# A nanobody against a Bacteroidota barstar-domain protein

The target is a barstar (barnase inhibitor) domain-containing protein from Bacteroidota.

Target sequence: MWSDSLYYLNIFHDEELSVHHNTTELIDFLKTIPELKQTGNFTFSNSSQFSIAIDLILLYTRHLNSWNDNDTDQSKTNLIAIVCTKDNLENFERLKRIFIKIAAFVNWKLEDEHTDDGIENYIIWSPG

Starting nanobody, numbered sequentially along the chain: EVQLVESGGGLVQAGGSLRLSCVASGISSLGASTAWYRQPPGNERDWVATIFRDLTIYADSVKGRFTVSRDNAKNTLYLQMNSLEPEDTATYYCWDLAHQIWGQGTLVTVSS

Co-folded model of the target and the binder:
């Protein structure tokens, strides 16, 4: 499931995915992040000026994984799923700053599904 | 050397179907995020469809007509294109996020 070359990150409120944010407001916020570019209705990738590859999708789902085509919603988002490339520690800190900004905007936690040290579901950051 | 090679493009009449393939070589598997993009003549490259982990997602302009899939045993990404329209005319490219590579593209021409 996990690749050695990728981070698998999630932004969500709780494991039950019980809290949602308005999708349009979240998209509007994501458009202000210069490292990101919208690619589809619910998807963002890294902008051409940011060298670290990122794919990010806005979901409305009951599951933290194993999603399908019906797990997007034009008004509600309860999970932000992220796949991005690994490089070095300095670049991981750059990635974290981007994703913590997003997590803080929605007031949700940022999770690493599988750390380099083998820790599953590690909380990188959570709101105060 | 990591390479993505698209094939299956060609000339087709409106309403027709094509199946595109993107074969990856030099790697053991395609990554968790793989996608099709297309570049219409004289225009920017536009997103078409993505497989993101288990999820398939589509641009509105192709939803219901195109289907993306992959065969991990063959390291191949597919794009089934049905009910083709002249506006689908473009060079189609595959993209693999994990290796940050594009394919060379395959031309699809849809005549009216």
């Amino acid at each position: 499931m996990w690749s050695d070359s990728l981070y698998y990150l999630n932004i969500f409120h709780d494991e039950e995915l019980s809290v949602h944010h308005n999708t349009t407001e979240l998209i509007d916020f994501l458009k202000t992040i210069p490292e990101l570019k919208q690619t589809g209705n619910f998807t963002f990738s890294n902008s051409s000026q940011f060298s670290i590859a990122i794919d990010l999708i806005l979901l409305y789902t009951r599951h933290l994984n194993s999603w399908n085509d019906n797990d997007t919603d034009q008004s509600k988002t309860n999970l932000i799923a992220i796949v991005c490339t690994k490089d070095n520690l300095e670049n991981f800190e750059r990635l974290k700053r981007i994703f913590i900004k997003i997590a803080a905007f929605v007031n949700w936690k940022l999770e690493d599904e599988h750390t380099d040290d083998g820790i599953e579901n590690y909380i990188i950051w959570s709101p105060g | 050397e990591v390479q993505l090679v698209e094939s299956g493009g060609g000339l087709v009449q409106a309403g027709g179907s094509l199946r595109l393939s993107c074969v990856a070589s030099g790697i053991s598997s395609l990554g968790a995020s793989t996608a099709w993009y297309r570049q219409p003549p004289g225009n920017e490259r536009d997103w078409v469809a993505t497989i993101f982990r288990d999820l398939t997602i589509y641009a509105d302009s192709v939803k219901g007509r195109f289907t993306v899939s992959r065969d991990n045993a063959k390291n191949t990404l597919y794009l089934q294109m049905n009910s083709l329209e002249p506006e689908d005319t473009a060079t189609y490219y595959c993209w693999d996020l994990a290796h940050q590579i594009w394919g060379q593209g395959t031309l699809v021409t849809v005549s009216s």

All structures and outcomes here are computed predictions, and none has been confirmed by experiment.

## The CDR loops and the target's strands

The first round puts glutamate in place of the binder's Ser33, lysine in place of Phe52 and valine in place of Leu97. Ser33 hydrogen-bonds to the target's Asp55, Phe52 lies against its Asp55, Ile57, Trp67, Ala81, Ile82 and Val83, and Leu97 meets its Ala53, Ile54, Asp55 and Cys84. Predicted affinity falls sharply. No reliable pose emerges; an acid facing Asp55 and a charge in a largely nonpolar patch are both plausible causes.

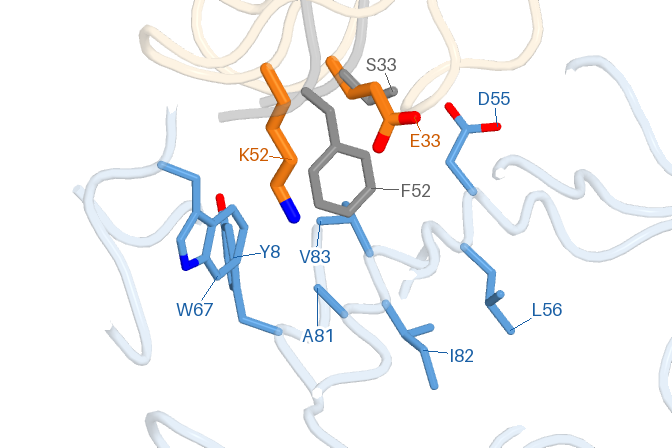
Lysine at 52 and glutamate at 33, laid onto the earlier pose near the target's Asp55, Trp67 and Val83, with old side chains gray, new ones orange and target residues blue. Dashes in these pictures mark polar contacts in a single prediction; some don't hold up in repeat predictions, and the text doesn't count them.

Next, the binder takes tyrosine in place of Phe52 and isoleucine in place of Arg53. The arginine rests on the target's Tyr8, Trp67 and Val83 and forms a salt bridge with Glu113. This variant ranks far worse than the baseline, still the starting design. Its placement is uncertain, and the cost of the added hydroxyl cannot be separated from that of the lost charge.

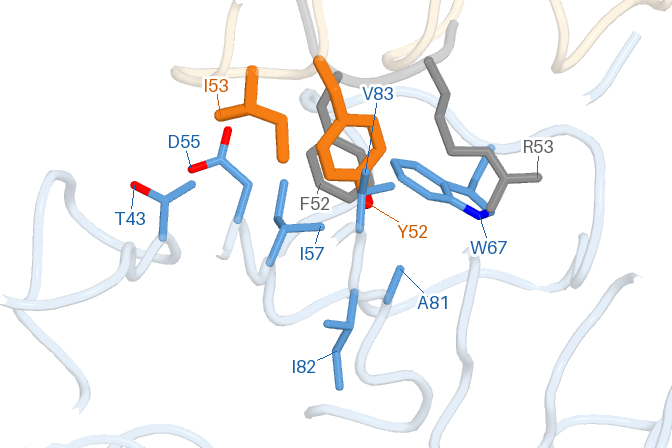
Tyrosine at 52 and isoleucine at 53, with the target's Asp55, Ile57, Trp67 and Val83.

Aspartate in place of the binder's Arg53 changes that salt-bridge partner alone. The design is predicted to bind much more weakly. It finds no convincing pose, probably because a short acid can neither cover the target's aromatic rings nor pair with Glu113.

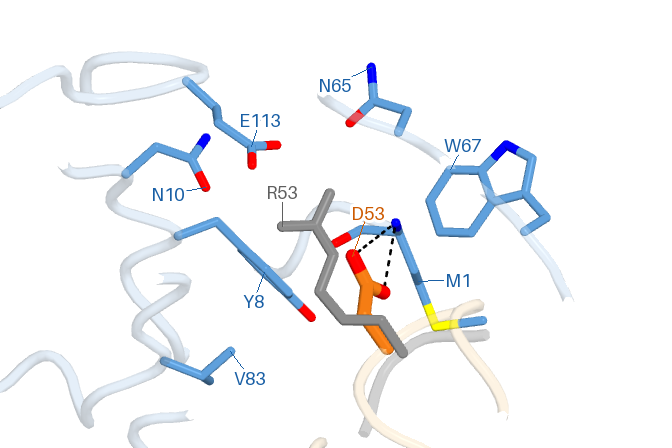
Aspartate at 53, with the target's Tyr8, Trp67, Val83 and Glu113.

Another round combines histidine in place of the binder's Thr56, which hydrogen-bonds to the target's Asp69, with tyrosine in place of Leu97, which sits by the target's Ala53 and Cys84. The pair underperforms badly in silico. No dependable complex is modelled; tyrosine may be too bulky for the leucine's site, though it is not tested alone.

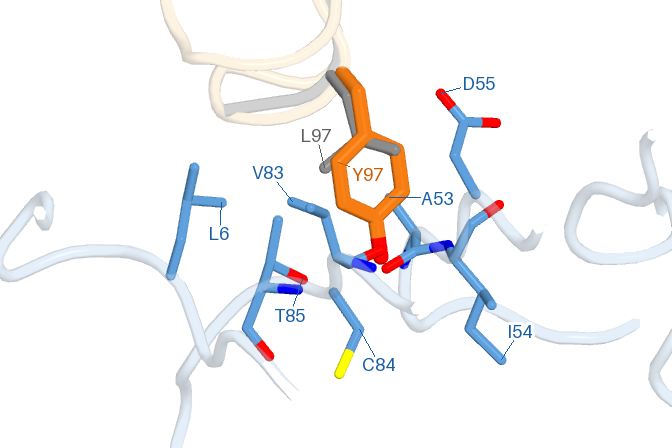
Tyrosine at 97, laid onto the earlier pose beside the target's Ala53, Ile54, Asp55 and Cys84.

## CDR2's flank and CDR1

Leucine goes in place of the binder's Ile57, a contact for the target's Thr43 and Ile57. Predicted affinity rises greatly, and this design becomes the baseline. Leucine keeps only the target's Ile57, and the binder's Ser33 packs less against Asp55, but the backbone of its Thr56 gains a hydrogen bond to the target's Asp69. The benefit may therefore come from a small shift of the loop.

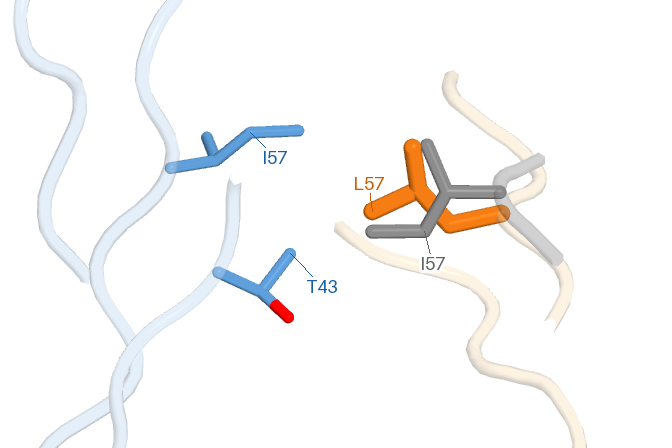
Leucine at 57, with the target's Thr43 and Ile57.

The binder then receives serine in place of Ala32, asparagine in place of Asp54 and valine in place of Thr56. Ala32 touches the target's Tyr8, Asp54 grazes its Asn65 and Trp67, and Thr56 bonds to its Asp69. The ranking is essentially unchanged, so the baseline stays. Serine adds a hydrogen bond to Tyr8, asparagine remains peripheral and valine lets go of Asp69, so gains and losses may cancel.

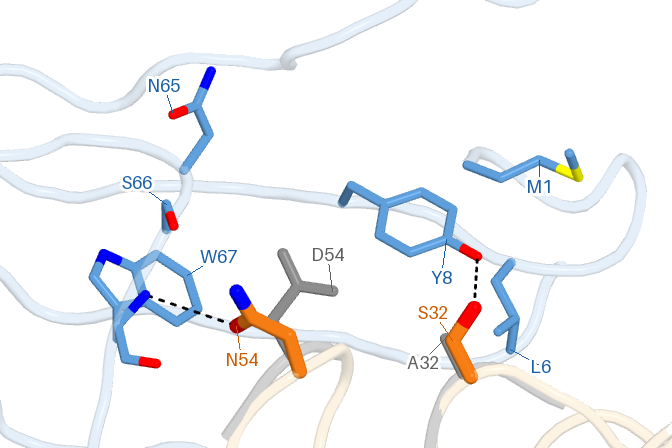
Serine at 32 and asparagine at 54, with the target's Tyr8, Asn65, Ser66 and Trp67.

Threonine in place of the binder's Ser33 adds a methyl group to the residue that hydrogen-bonds to the target's Asp55. The result is a far poorer predicted binder. Threonine touches Asp55 without bonding to it, the binder's Leu97 moves from the target's Ile54 and Cys84 toward Val83, and the backbone bond to Asp69 disappears. Branching seems to disturb a close fit, which a new bond from the binder's Arg53 to the target's Ile82 backbone does not repair.

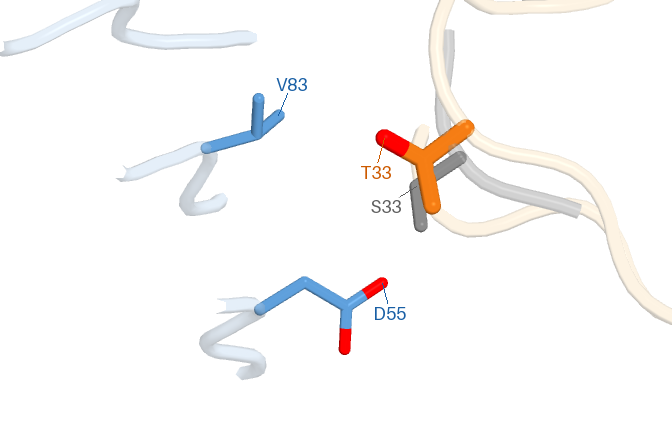
Threonine at 33, with the target's Asp55 and Val83.

Histidine in place of the binder's Thr56, the partner of the target's Asp69, now comes with isoleucine in place of Leu57, which touches the target's Ile57. The combination outperforms the baseline in silico and is carried forward. Histidine keeps both hydrogen bonds to Asp69 and also packs against it, while isoleucine regains the target's Thr43. Since this design differs from the start only at 56, histidine accounts for its advantage over the start. That also points to tyrosine at 97 as the trouble in the earlier pairing.

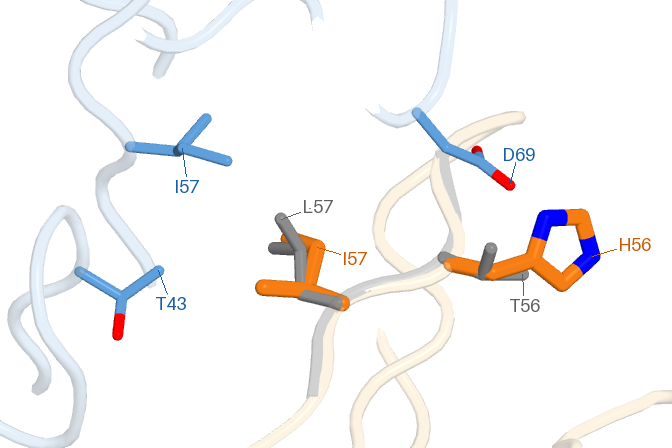
Histidine at 56 and isoleucine at 57, with the target's Thr43, Ile57 and Asp69.

Proline is tried in place of the binder's Ala32, whose one partner is the target's Tyr8. The design is predicted to bind more tightly and becomes the baseline. The ring reaches the target's Leu6 as well as Tyr8, although the binder's Gln100 loses a hydrogen bond to the target's Ala53 backbone. Broader nonpolar contact, and perhaps a stiffer loop, would explain the gain.

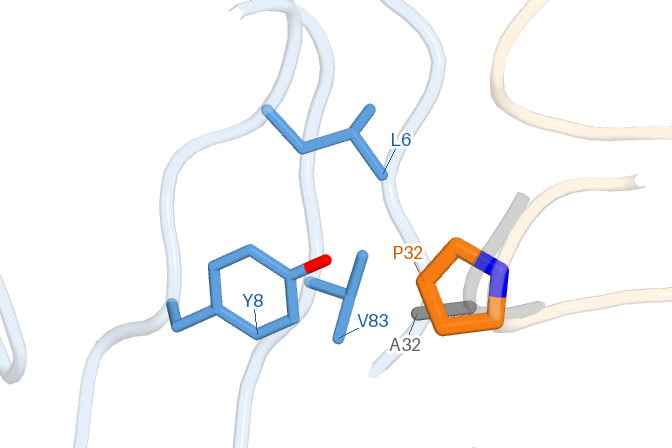
Proline at 32, with the target's Leu6, Tyr8 and Val83.

## CDR3 and the neighbouring loops

The next round sets arginine in place of the binder's Gln100, which lies against the target's Ala53 and Thr85. It ranks far worse. Arginine retains only Thr85 and forms no salt bridge in this model, though so small a change in contacts hardly explains so large a drop.

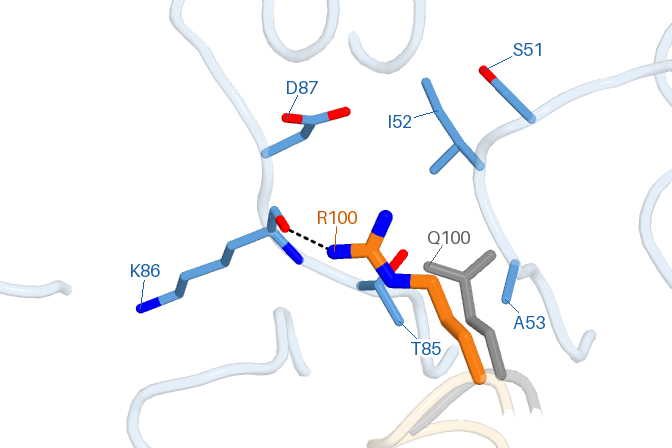
Arginine at 100, with the target's Ala53, Thr85 and Asp87.

Lysine in place of the binder's Ser33 is joined by serine in place of Leu55 and glutamine in place of Leu97. Ser33 and Leu97 both meet the target's Asp55, while Leu55 covers its Ile57, Leu59, Trp67 and Asn68. Predicted affinity falls steeply. The nanobody adopts a different pose, with lysine pairing with the target's Asp69, glutamine bonding to its Tyr60, Thr61 and Asn70, and serine making no lasting contact. These polar bonds apparently cannot make up for the original packing.

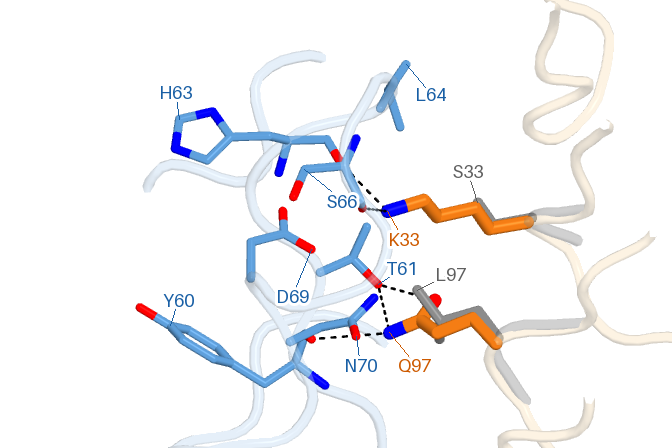
Glutamine at 97 and lysine at 33, with the old binder laid onto the new pose near the target's Tyr60, Thr61, Asp69 and Asn70.

The binder next carries phenylalanine in place of Arg53, tyrosine in place of Leu97 and lysine in place of Gln100. The old residues respectively pair with the target's Glu113, lie along its Ala53 to Asp55, and touch its Ala53 and Thr85. This is a much poorer predicted binder. No trustworthy pose is found, as with earlier changes at 53 and 97, but blame cannot be apportioned.

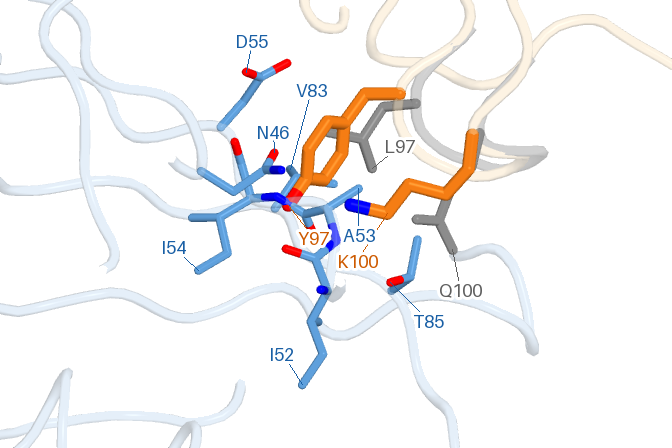
Tyrosine at 97 and lysine at 100, laid onto the earlier pose near the target's Ala53, Asp55 and Thr85.

Alanine in place of the binder's Pro32 and threonine in place of His56 restore two starting residues, alongside asparagine in place of Ser33. The outgoing side chains contact the target's Leu6 and Tyr8, Asp69, and Asp55, respectively. The variant ranks about level with the baseline and is not kept. The Leu6 contact and the bonds to Asp69 go, but asparagine preserves the bond to Asp55 and reaches the target's Val83, possibly offsetting those losses.

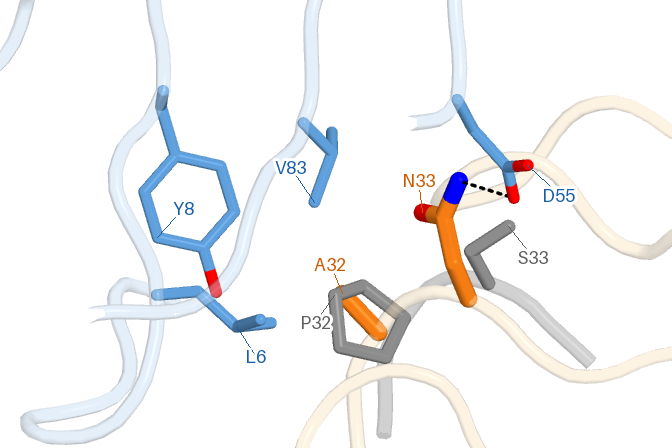
Alanine at 32 and asparagine at 33, with the target's Leu6, Tyr8, Asp55 and Val83.

Arginine in place of the binder's Gln100 returns, now with glycine in place of Asp54 and valine in place of Ile57. Gln100 touches the target's Ala53 and Thr85, Asp54 only brushes its Asp69, and the binder's Ile57 rests on the target's Thr43 and Ile57. Predicted affinity rises, and all three replacements enter the baseline. Arginine now holds both Ala53 and Thr85 and forms a salt bridge with the target's Asp87, while glycine and valine make only faint contact. Given arginine's result alone, the smaller CDR2 residues may let the binder settle differently, but no single replacement can be credited.

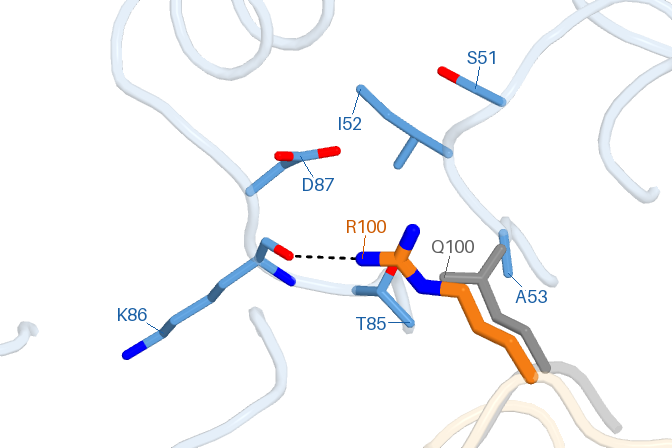
Arginine at 100, with the target's Ala53, Thr85, Lys86 and Asp87.

## Around the target's Ala53 and Trp67

Methionine goes in place of the binder's Trp95, which only skims the target's Ala53. The variant underperforms heavily in silico. Methionine has no stable target contact, and the binder's Leu97 loses the target's Cys84, suggesting that tryptophan helps by supporting CDR3.

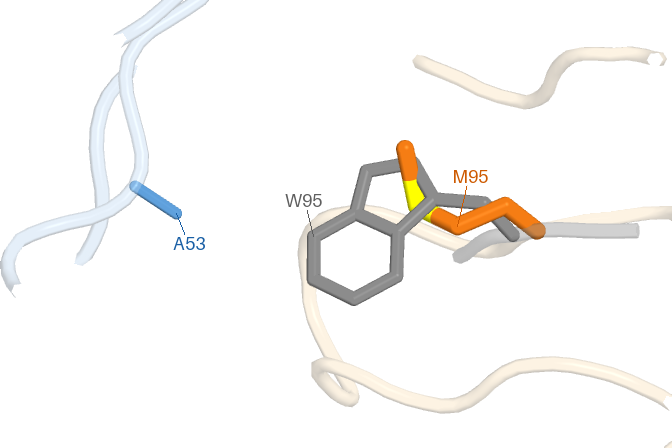
Methionine at 95, with the target's Ala53.

Aspartate in place of the binder's Phe52 removes the ring lying among the target's Asp55, Ile57, Trp67 and Val83. The design is predicted to bind far more weakly. Its pose is unresolved, plausibly because an acid loses nonpolar contact and is repelled by Asp55.

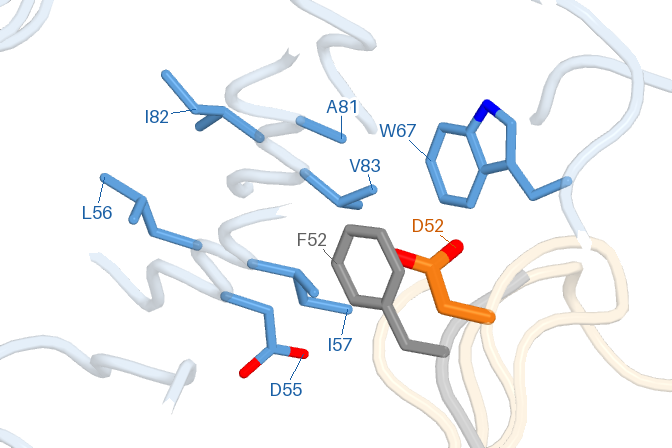
Aspartate at 52, with the target's Asp55, Ile57, Trp67 and Val83.

A further round brings histidine in place of the binder's Leu55, tryptophan in place of Leu97 and serine in place of Ala98. Leu55 touches the target's Leu59, Trp67 and Asn68, Leu97 its Ala53 to Asp55 and Cys84, and Ala98 its Leu6. The variant ranks far worse. No credible pose results, and either crowding at 97 or polarity at the other two sites could be responsible.

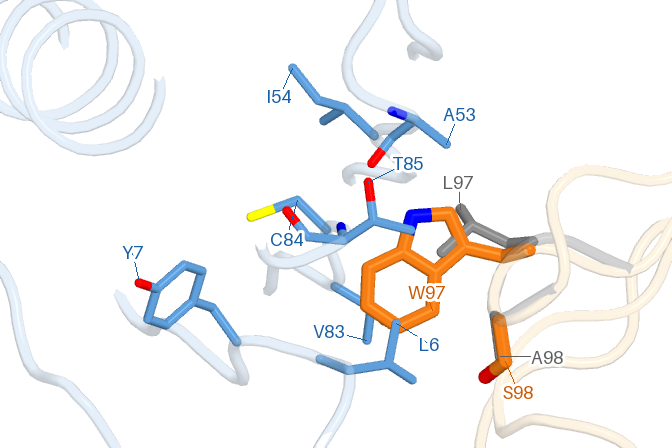
Tryptophan at 97 and serine at 98, laid onto the earlier pose near the target's Leu6, Ala53 and Cys84.

## What the predictions favor

The best design carries Pro32, Gly54, His56, Val57 and Arg100. It ranks far better than the start, and its interface is modelled with confidence.

Its sequence: EVQLVESGGGLVQAGGSLRLSCVASGISSLGPSTAWYRQPPGNERDWVATIFRGLHVYADSVKGRFTVSRDNAKNTLYLQMNSLEPEDTATYYCWDLAHRIWGQGTLVTVSS

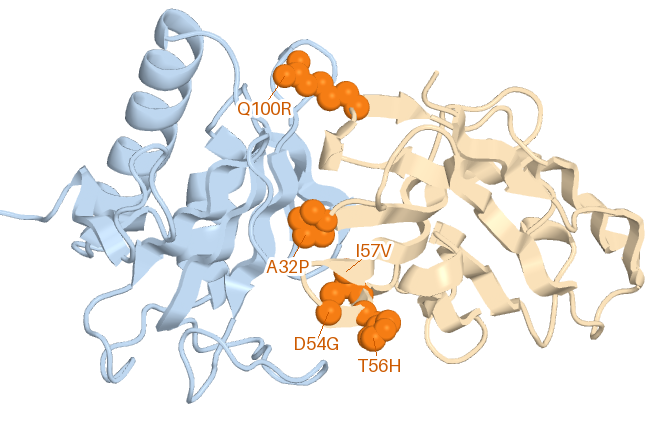
The whole final complex, target pale blue and binder pale orange, with side chains that differ from the start as orange spheres.

The predictions favor a nonpolar centre on the target's strands: the binder's Phe52 against the target's Ile57, Trp67 and Val83, Leu55 beside Trp67, and Leu97 along Ala53 to Asp55, apparently supported by Trp95. Both leucines are only ever replaced in combination, so their case is less direct. Proline at 32 suits the target's Leu6 and Tyr8, while binder position 57 accepts several aliphatic residues, depending on context.

Around that centre, the target's acids call for well-placed partners: serine, or perhaps asparagine, at 33 for Asp55, arginine at 53 for Glu113, and histidine at 56 for Asp69. Arginine at 100, facing Asp87, is favored only in company with Gly54 and Val57. The predictions argue against acids at 52 or 53, threonine at 33, methionine at 95 and, less directly, large aromatic side chains at 97.